Biochemist: How does a small protein grip a site that mixes exposed strand backbone, which needs hydrogen bond partners, with greasy and charged side chains? Our target is a GLPGLI family protein from Flavobacterium, and our binder is a 71-residue minibinder.

Target sequence: MKTKQIFFFLLFTCSLICYSQTVKGIYTIQPLKGVGDTSELSERAKKPLYFSYTYAKNKSLQELIEGGGTFIDTIYNEYKEVPGEKFASKSVTNRPKKGFYYKDFTSSNYRVYSEKNNIEIYVSDNLPTYEWKLENESKTISGYNCKKATTIKKSLSRTINIVAWYCEDIAINDGPLDFSGLPGFIIQIENNDTTIIKFEKIKIISNTTTEIVLPEIASKPITIKEYETNTLNGK

Starting binder: MKEIIIRAPLDISDEDFDNPEIALQALAKVLGLDDLDGYDSITFRARLKKENGKKVLYVYFGDEEIKIIDI

The predicted pose of the binder on its target:
Amino acid sequence: MKTKQIFFFLLFTCSLICYSQTVKGIYTIQPLKGVGDTSELSERAKKPLYFSYTYAKNKSLQELIEGGGTFIDTIYNEYKEVPGEKFASKSVTNRPKKGFYYKDFTSSNYRVYSEKNNIEIYVSDNLPTYEWKLENESKTISGYNCKKATTIKKSLSRTINIVAWYCEDIAINDGPLDFSGLPGFIIQIENNDTTIIKFEKIKIISNTTTEIVLPEIASKPITIKEYETNTLNGK
Amino acid sequence: MKEIIIRAPLDISDEDFDNPEIALQALAKVLGLDDLDGYDSITFRARLKKENGKKVLYVYFGDEEIKIIDI
């Protein structure tokens, strides 16, 4: 009987206080150009989207906080064959009004929600993976020592060249949107010459009990494959 | 310039292109695009004409001319 009491005392005194590291940030999605009649952006379309980012306990949550919505503007262009004459183009900008990205790296679970022009998209799938090529290039971005990596993302109509700048000093293998899988934290993503995604603020907070909670959505999610199939069929 | 001809019901006017929701619906019907390959902004010109007693919508997008004839 005394031997069991000593064993229980040893188990009790081996209790560990677990502290986790939390990373909080704000990143922007800065469009650089549009498509169609002109690549020029309207004044409203030049303003970026802002996302909050939180990482804790092998999970991350990113939420749209500013710059969303759908709007139409007029852009005046010069007609090159008749110098001095201007014509008007309509510029339609279609951004989510609400949205989030959720990643659980323990289970490789991925969720994305978007409400765009009164259309709801809710996706649940395995975390997307990227085949990164690590490049021999370094630079400082916002005070972080970053290394360059590249990959290719194929879309329905074209190839997208992705450049990532990641910081090894932040030991979290995550990034904005669905990007991850580099040996460090992705500070910046460049999509061809059309978009820059960049962390503007990053704070590392020690000794927190922060928990990432998946937001509740009433509708049932679809897979990435189902979403892509619906897009190809024009919904 | 590439020309595409579509015959479909038109319930649209020139004012509808100043409303972003209606403009997106018209553009999606013409282009079949819900996702713009990483662009969030599209520029186009549209003209609504009456030809042979029917509404005809001309949409110009890059090098494409899309002609939608009301049925």

Structural biologist: Every structure and effect on binding here is computed, not measured. At the start, the binder's second strand pairs with the backbone of target V35, K90, V92 and N94, while its first helix rests against target I72 and V92. Each step makes replacements in the template, the best binder so far.

Biochemist: What happens with L31→F in a loop, plus D40→Y and F44→Y in the second strand?

Structural biologist: It ranks about level, so the template stays. Binder Y40 trades the aspartate's salt bridge to target R95 and backbone pairing with N94 for contacts with V35 and R158. Binder Y44 keeps the old partners, and the F31 backbone bonds to target S157. The pose shifts, and gains may offset losses.

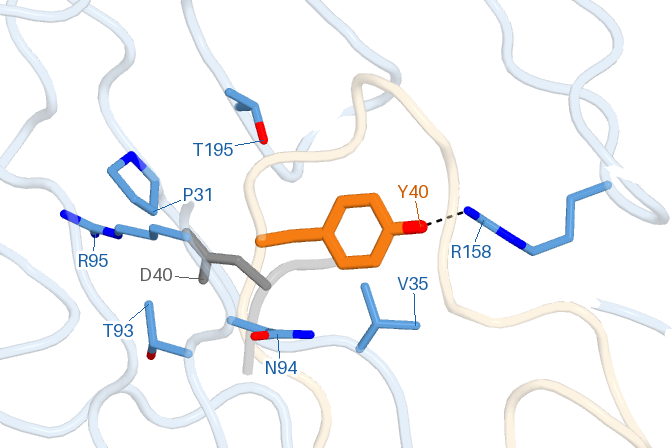
D40→Y near target V35, R95 and R158, with the old side chain gray, the new one orange and target residues blue. Dashes in these pictures mark polar contacts in a single prediction; only those that persist from model to model count as bonds in the text.

Biochemist: And D35→E, F44→N and Y60→R?

Structural biologist: This scores below the template, with no reliable pose. Binder D35 and Y60 only graze the target, whereas F44 lies against target K90 and V92. Swapping that ring for a small polar amide is my suspect, though it is not isolated.

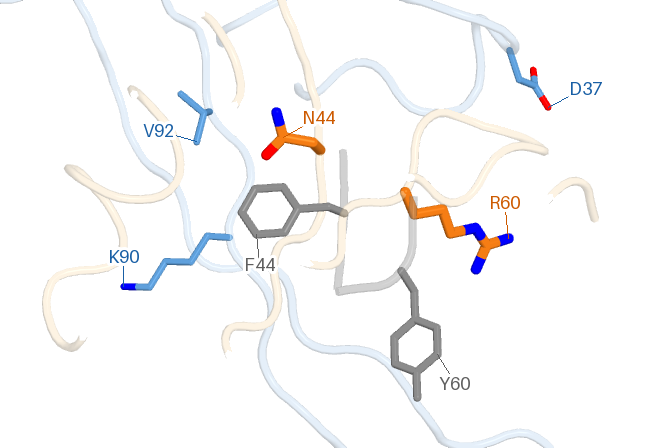
F44→N and Y60→R with target D37, K90 and V92.

Biochemist: What about D40→Y and F44→Y with the loop replacement G62→K?

Structural biologist: That is predicted to boost binding and becomes the template. Where glycine hardly reached target D37, binder K62 rests against it and makes a backbone hydrogen bond. The tyrosines behave as in the first step, and the pose shifts, taking binder Y39 away from target K33, G34 and V35. Lysine may matter, but this variant also omits L31→F, so the credit is uncertain.

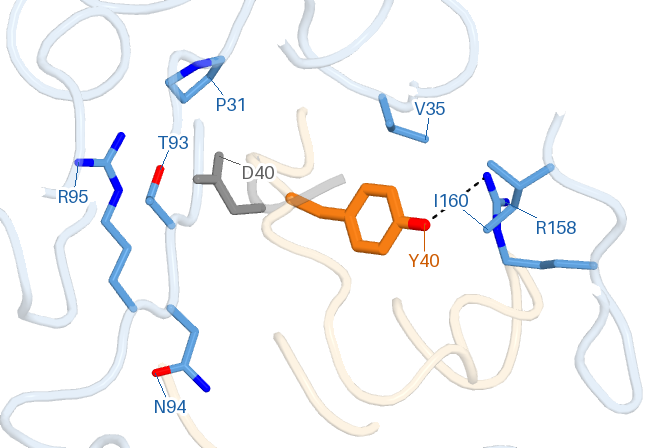
D40→Y among target V35, N94, R95 and R158.

Biochemist: How does Y39→L fare, just before the second strand?

Structural biologist: It ranks far lower. The template's Y39 nestles among target I29, L49 and P96 and hydrogen bonds to Y101. Leucine is shorter and has no hydroxyl, which may matter in this template, but there is no dependable pose to inspect.

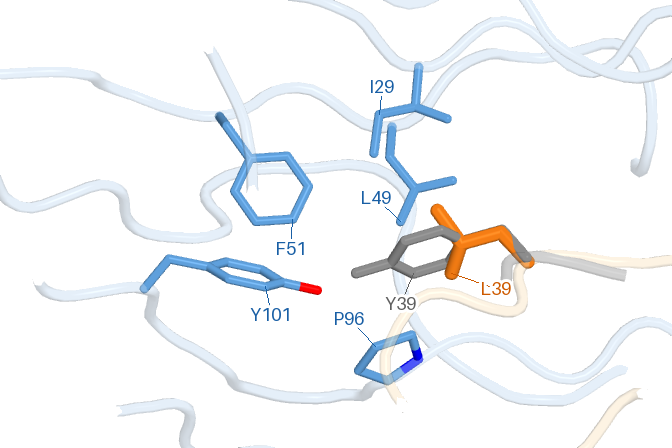
Y39→L beside target I29, L49, P96 and Y101.

Biochemist: And G32→D, in the same loop?

Structural biologist: It is predicted to diminish binding. The backbone of binder G32 bonds to target S157, while the variant's placement is uncertain. Aspartate allows fewer backbone shapes than glycine, a possible cost in this setting.

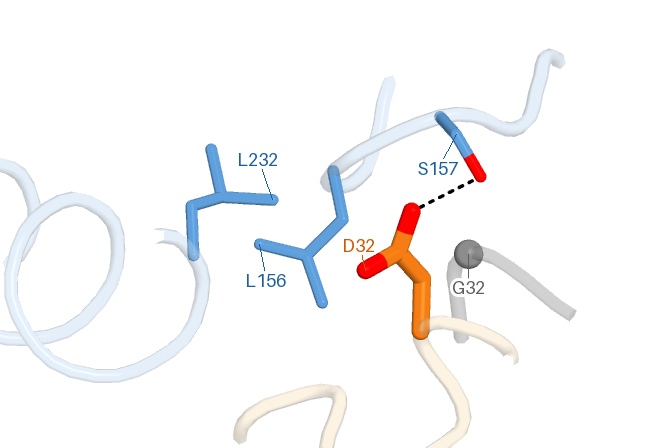
G32→D near target L156, S157 and L232.

Biochemist: Suppose the helix takes E21→D and L24→K, along with K62→P?

Structural biologist: The design ranks lower and finds no convincing pose. In the template, E21 hydrogen bonds to target N117, L24 covers target V92 and N94, and K62 meets target D37. A shorter acid, a charge on a greasy patch or proline's constrained backbone could each be responsible.

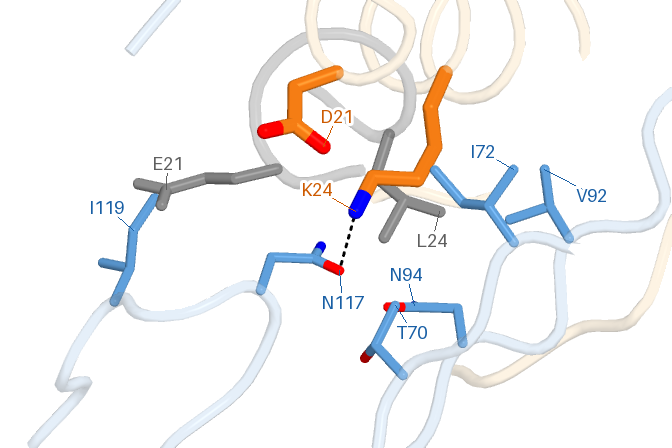
L24→K and E21→D with target V92, N94, N117 and I119.

Biochemist: What of L31→I, Y40→G and Y44→L?

Structural biologist: They score far below the template, leaving the pose unresolved. Binder L31 only brushes the target, but Y40 contacts target V35 and R158, and Y44 covers target K90 and V92. Removing both rings plausibly costs packing, and glycine may loosen the strand.

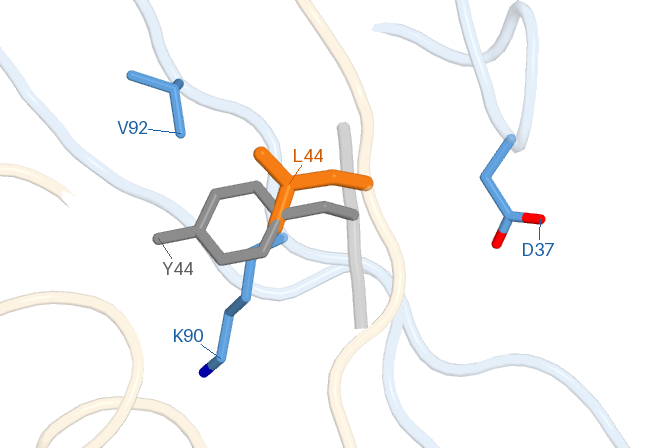
Y44→L beside target D37, K90 and V92.

Biochemist: What does A23→I do in the first helix?

Structural biologist: It is predicted to boost binding greatly, and is carried forward. Alanine has no consistent contact, whereas isoleucine reaches target I72 and V92, apparently filling a hydrophobic gap. Binder F17 also settles against target K86, A88 and K90, although binder E21 and K29 lose some packing.

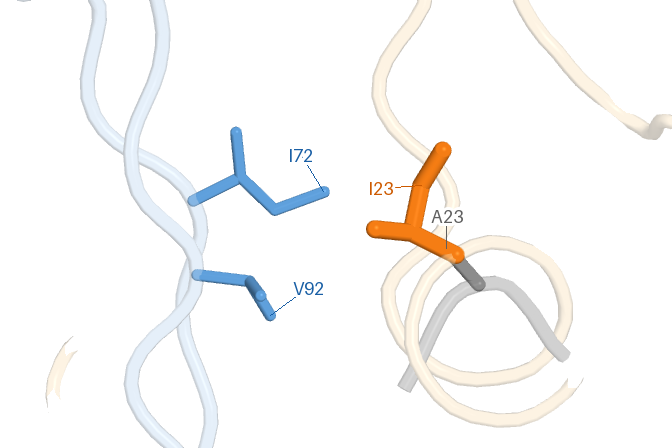
A23→I with target I72 and V92.

Biochemist: How about F17→V, Y39→W and A46→M?

Structural biologist: That set ranks far lower. Binder V17 loses the ring's packing around target K86 and K90, and M46 loses backbone pairing with target A88. Binder W39 still sits by target I29 and P96, but without the hydrogen bond to Y101. Binder I23 also disengages, so the disturbance seems widespread.

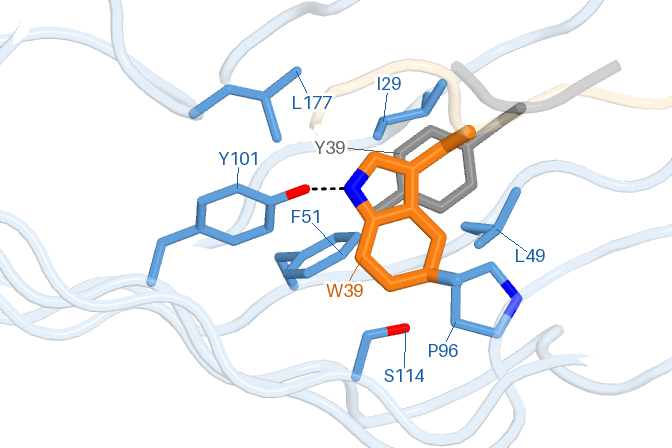
Y39→W among target I29, F51, P96, Y101 and L177.

Biochemist: And E21→Q, S41→V and Y44→R?

Structural biologist: They are predicted to diminish binding sharply, and no trustworthy pose emerges. Binder E21 is now peripheral. Valine lacks the hydroxyl with which binder S41 can bond to target T93, and arginine would put positive charge beside target K90. Either could hurt.

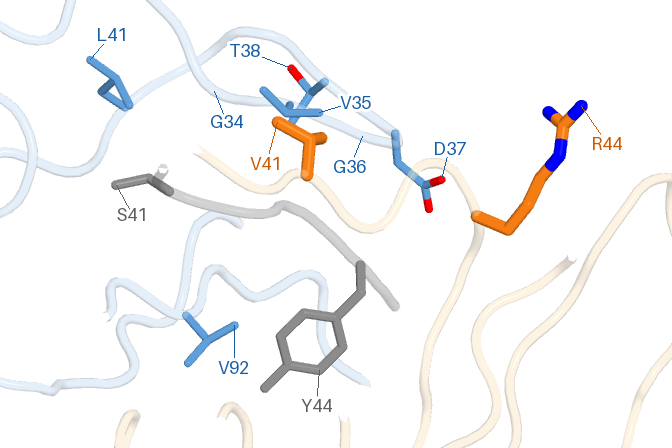
Y44→R and S41→V, laid onto the earlier design's pose, near target V35, D37 and V92.

Biochemist: What follows from D18→E, Y39→N and Y40→A?

Structural biologist: The result scores far below the template. Binder E18 loses the aspartate's salt bridge to target K90 and its contact with I72. Binder N39 merely skims the pocket at target I29 and L49, and A40 gives up target V35 and R158. New hydrogen bonds nearby apparently cannot repay those losses.

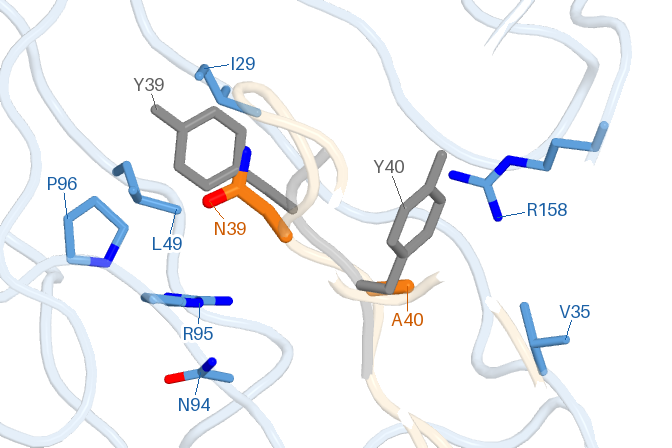
Y39→N and Y40→A with target I29, V35, L49, P96 and R158.

Biochemist: What if Y44→F alone restores the original residue?

Structural biologist: It ranks far lower. Phenylalanine keeps the backbone pairing and the packing with target K90 and V92, but loses S91. Elsewhere, binder F17 loses some packing and binder D18 its salt bridge. The hydroxyl may help position the binder, though no hydrogen bond from it explains the effect.

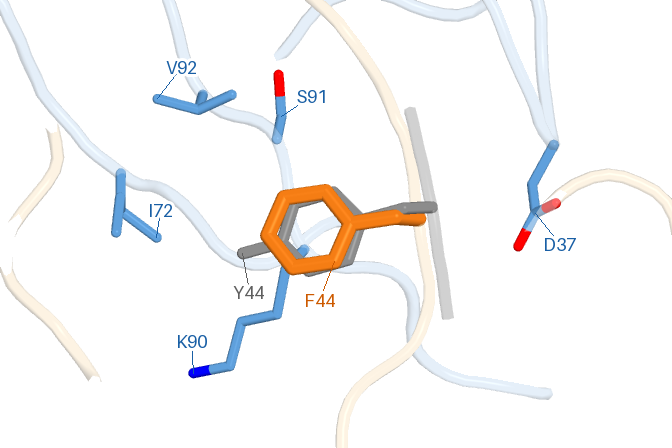
Y44→F beside target K90, S91 and V92.

Biochemist: And L36→A, Y44→Q and R47→M?

Structural biologist: Together they are predicted to diminish binding greatly. Binder A36 keeps target Y227 but no longer reaches V112 and V123. Binder Q44 leaves the target strand at K90 to bond with target D37, and binder M47 touches target E85 without arginine's salt bridge. Lost packing and lost charge pairing may both contribute.

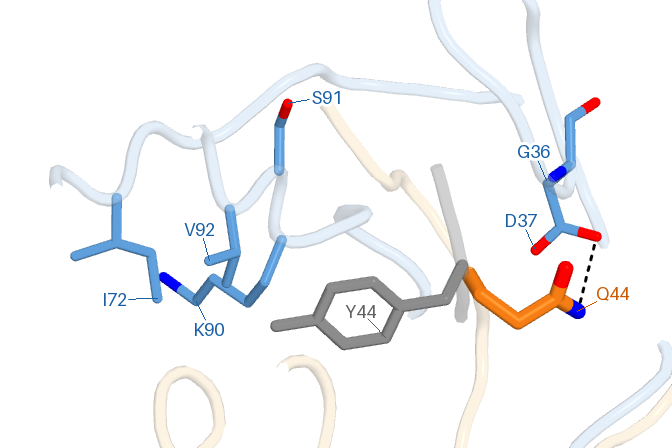
Y44→Q with target D37, K90, S91 and V92.

Biochemist: What about D11→N, G32→D and Y39→L, all in loops?

Structural biologist: This scores above the template and replaces it. Binder N11, like D11, makes no lasting contact. Binder D32 exchanges glycine's backbone bond to target S157 for one to R158, lies against S157 and L232, and forms a salt bridge with K235. Binder L39 keeps target I29 and L49 and adds R95, giving up P96, L177 and Y101. Binder D37 now bonds to target Y101 instead.

G32→D and Y39→L each ranked lower alone, before A23→I. They may accommodate each other in a rearranged loop, or depend on I23 or N11; this step cannot tell us which.

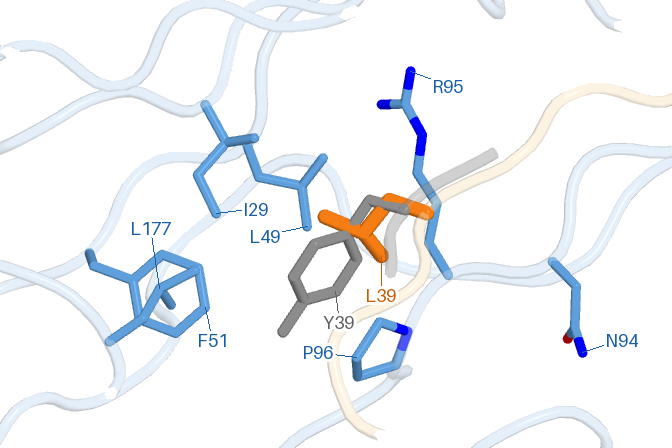
Y39→L among target I29, L49, R95 and P96.

Biochemist: How does I23→V compare?

Structural biologist: It ranks far lower. Valine is just a carbon smaller, yet steady contact with target I72 and V92 disappears. Alanine makes none either, which suggests that this position needs reach as well as hydrophobicity.

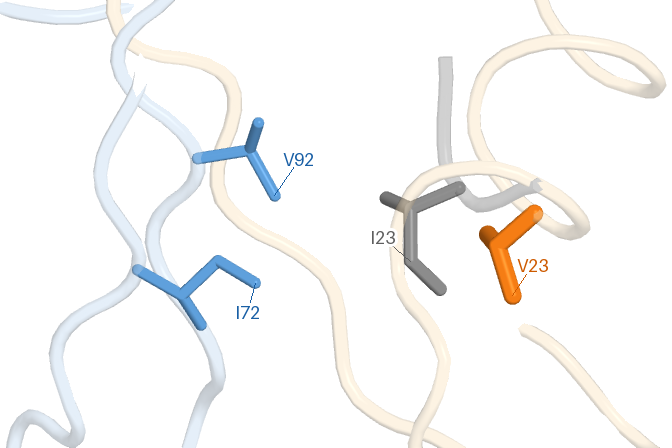
I23→V with target I72 and V92.

Biochemist: And K29→N, further along that helix?

Structural biologist: That scores far below the template. Lysine's long chain lies against target K235, while asparagine only grazes target T231 and G234. Binder D32 also loses its salt bridge to target K235, so the binder's lysine may help seat the neighboring loop.

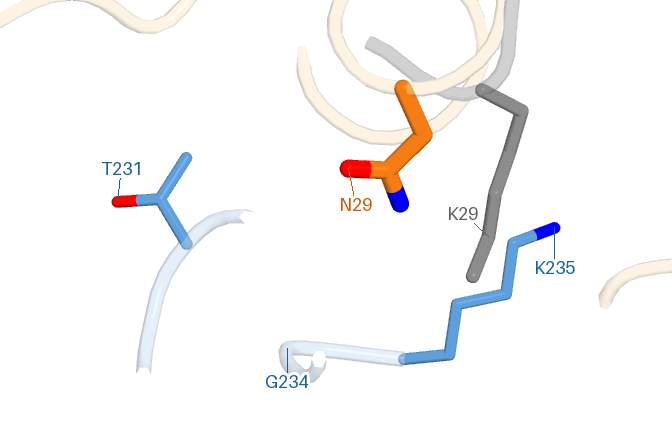
K29→N near target T231, G234 and K235, with the old binder laid onto the new pose.

Biochemist: What does F17→Y do, in the loop before the helix?

Structural biologist: It is predicted to diminish binding steeply. Phenylalanine rests on target K86 and K90, whereas tyrosine scarcely meets K90. The added hydroxyl may fit poorly against the lysines' hydrocarbon stems. Binder D34 also loses its bonds to the backbone of target L156 and S157.

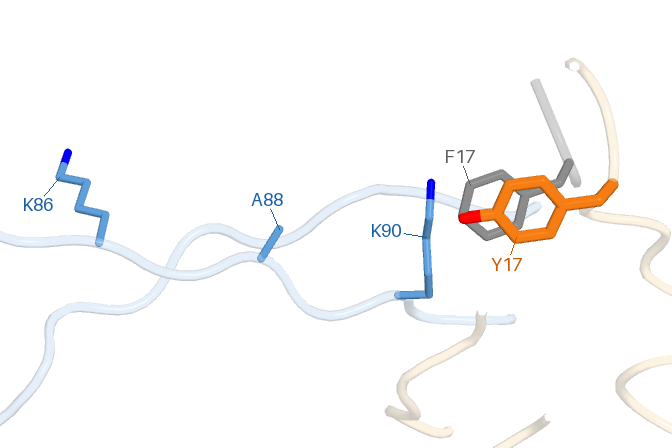
F17→Y beside target K86, A88 and K90.

Biochemist: And Y44→F on the present template?

Structural biologist: Again it ranks far lower. Backbone pairing with target K90 and packing on V92 survive, but packing on K90 and S91 goes, and the pose shifts. The preference for tyrosine thus holds in both templates, perhaps through its effect on orientation.

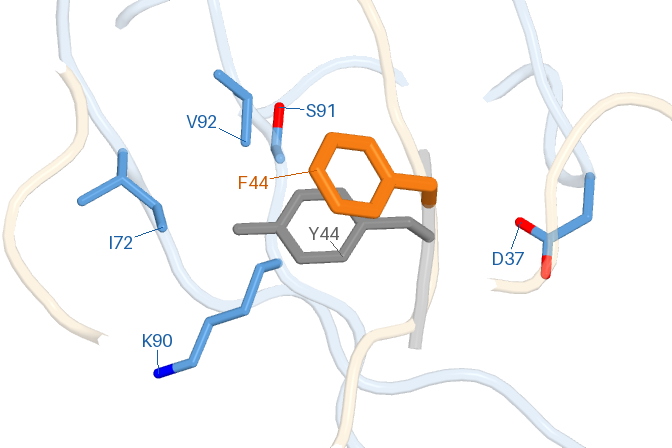
Y44→F with target I72, K90, S91 and V92.

Biochemist: Which design ranks highest overall?

Structural biologist: The one carrying D11→N, A23→I, G32→D, Y39→L, D40→Y, F44→Y and G62→K, which scores far above the start.

Final binder: MKEIIIRAPLNISDEDFDNPEIILQALAKVLDLDDLDGLYSITYRARLKKENGKKVLYVYFKDEEIKIIDI

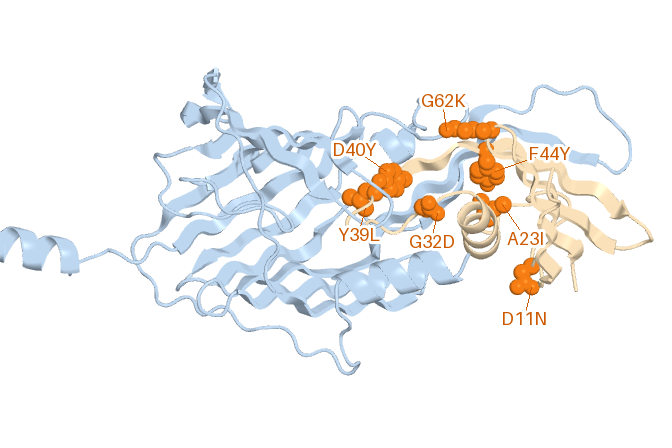
The final complex, with the target pale blue, the binder pale orange and side chains that differ from the start as orange spheres.

Biochemist: So what does this target want from a binder?

Structural biologist: The predictions favor a strand, binder S41 through L48, that pairs with target backbone and is flanked by well-fitted side chains. Single replacements give the clearest preferences: isoleucine at 23 to reach target I72 and V92, tyrosine at 44 over target K90 to V92, phenylalanine at 17 against the target's lysines, and a long lysine at 29.

With less certainty, they favor binder D32 together with L39, hydrophobic bulk at 36, and Y40 and K62 as introduced with Y44. Binder D18, R45 and K49 supply modelled salt bridges to target K90, D37 and E85, respectively.

They disfavor shortening 23 or 29, adding a hydroxyl at 17, and removing the one at 44; every combination lacking a ring at 44 also ranks lower. At 32 and 39, avoid judging a replacement in isolation, because its predicted value depends on the rest of the binder.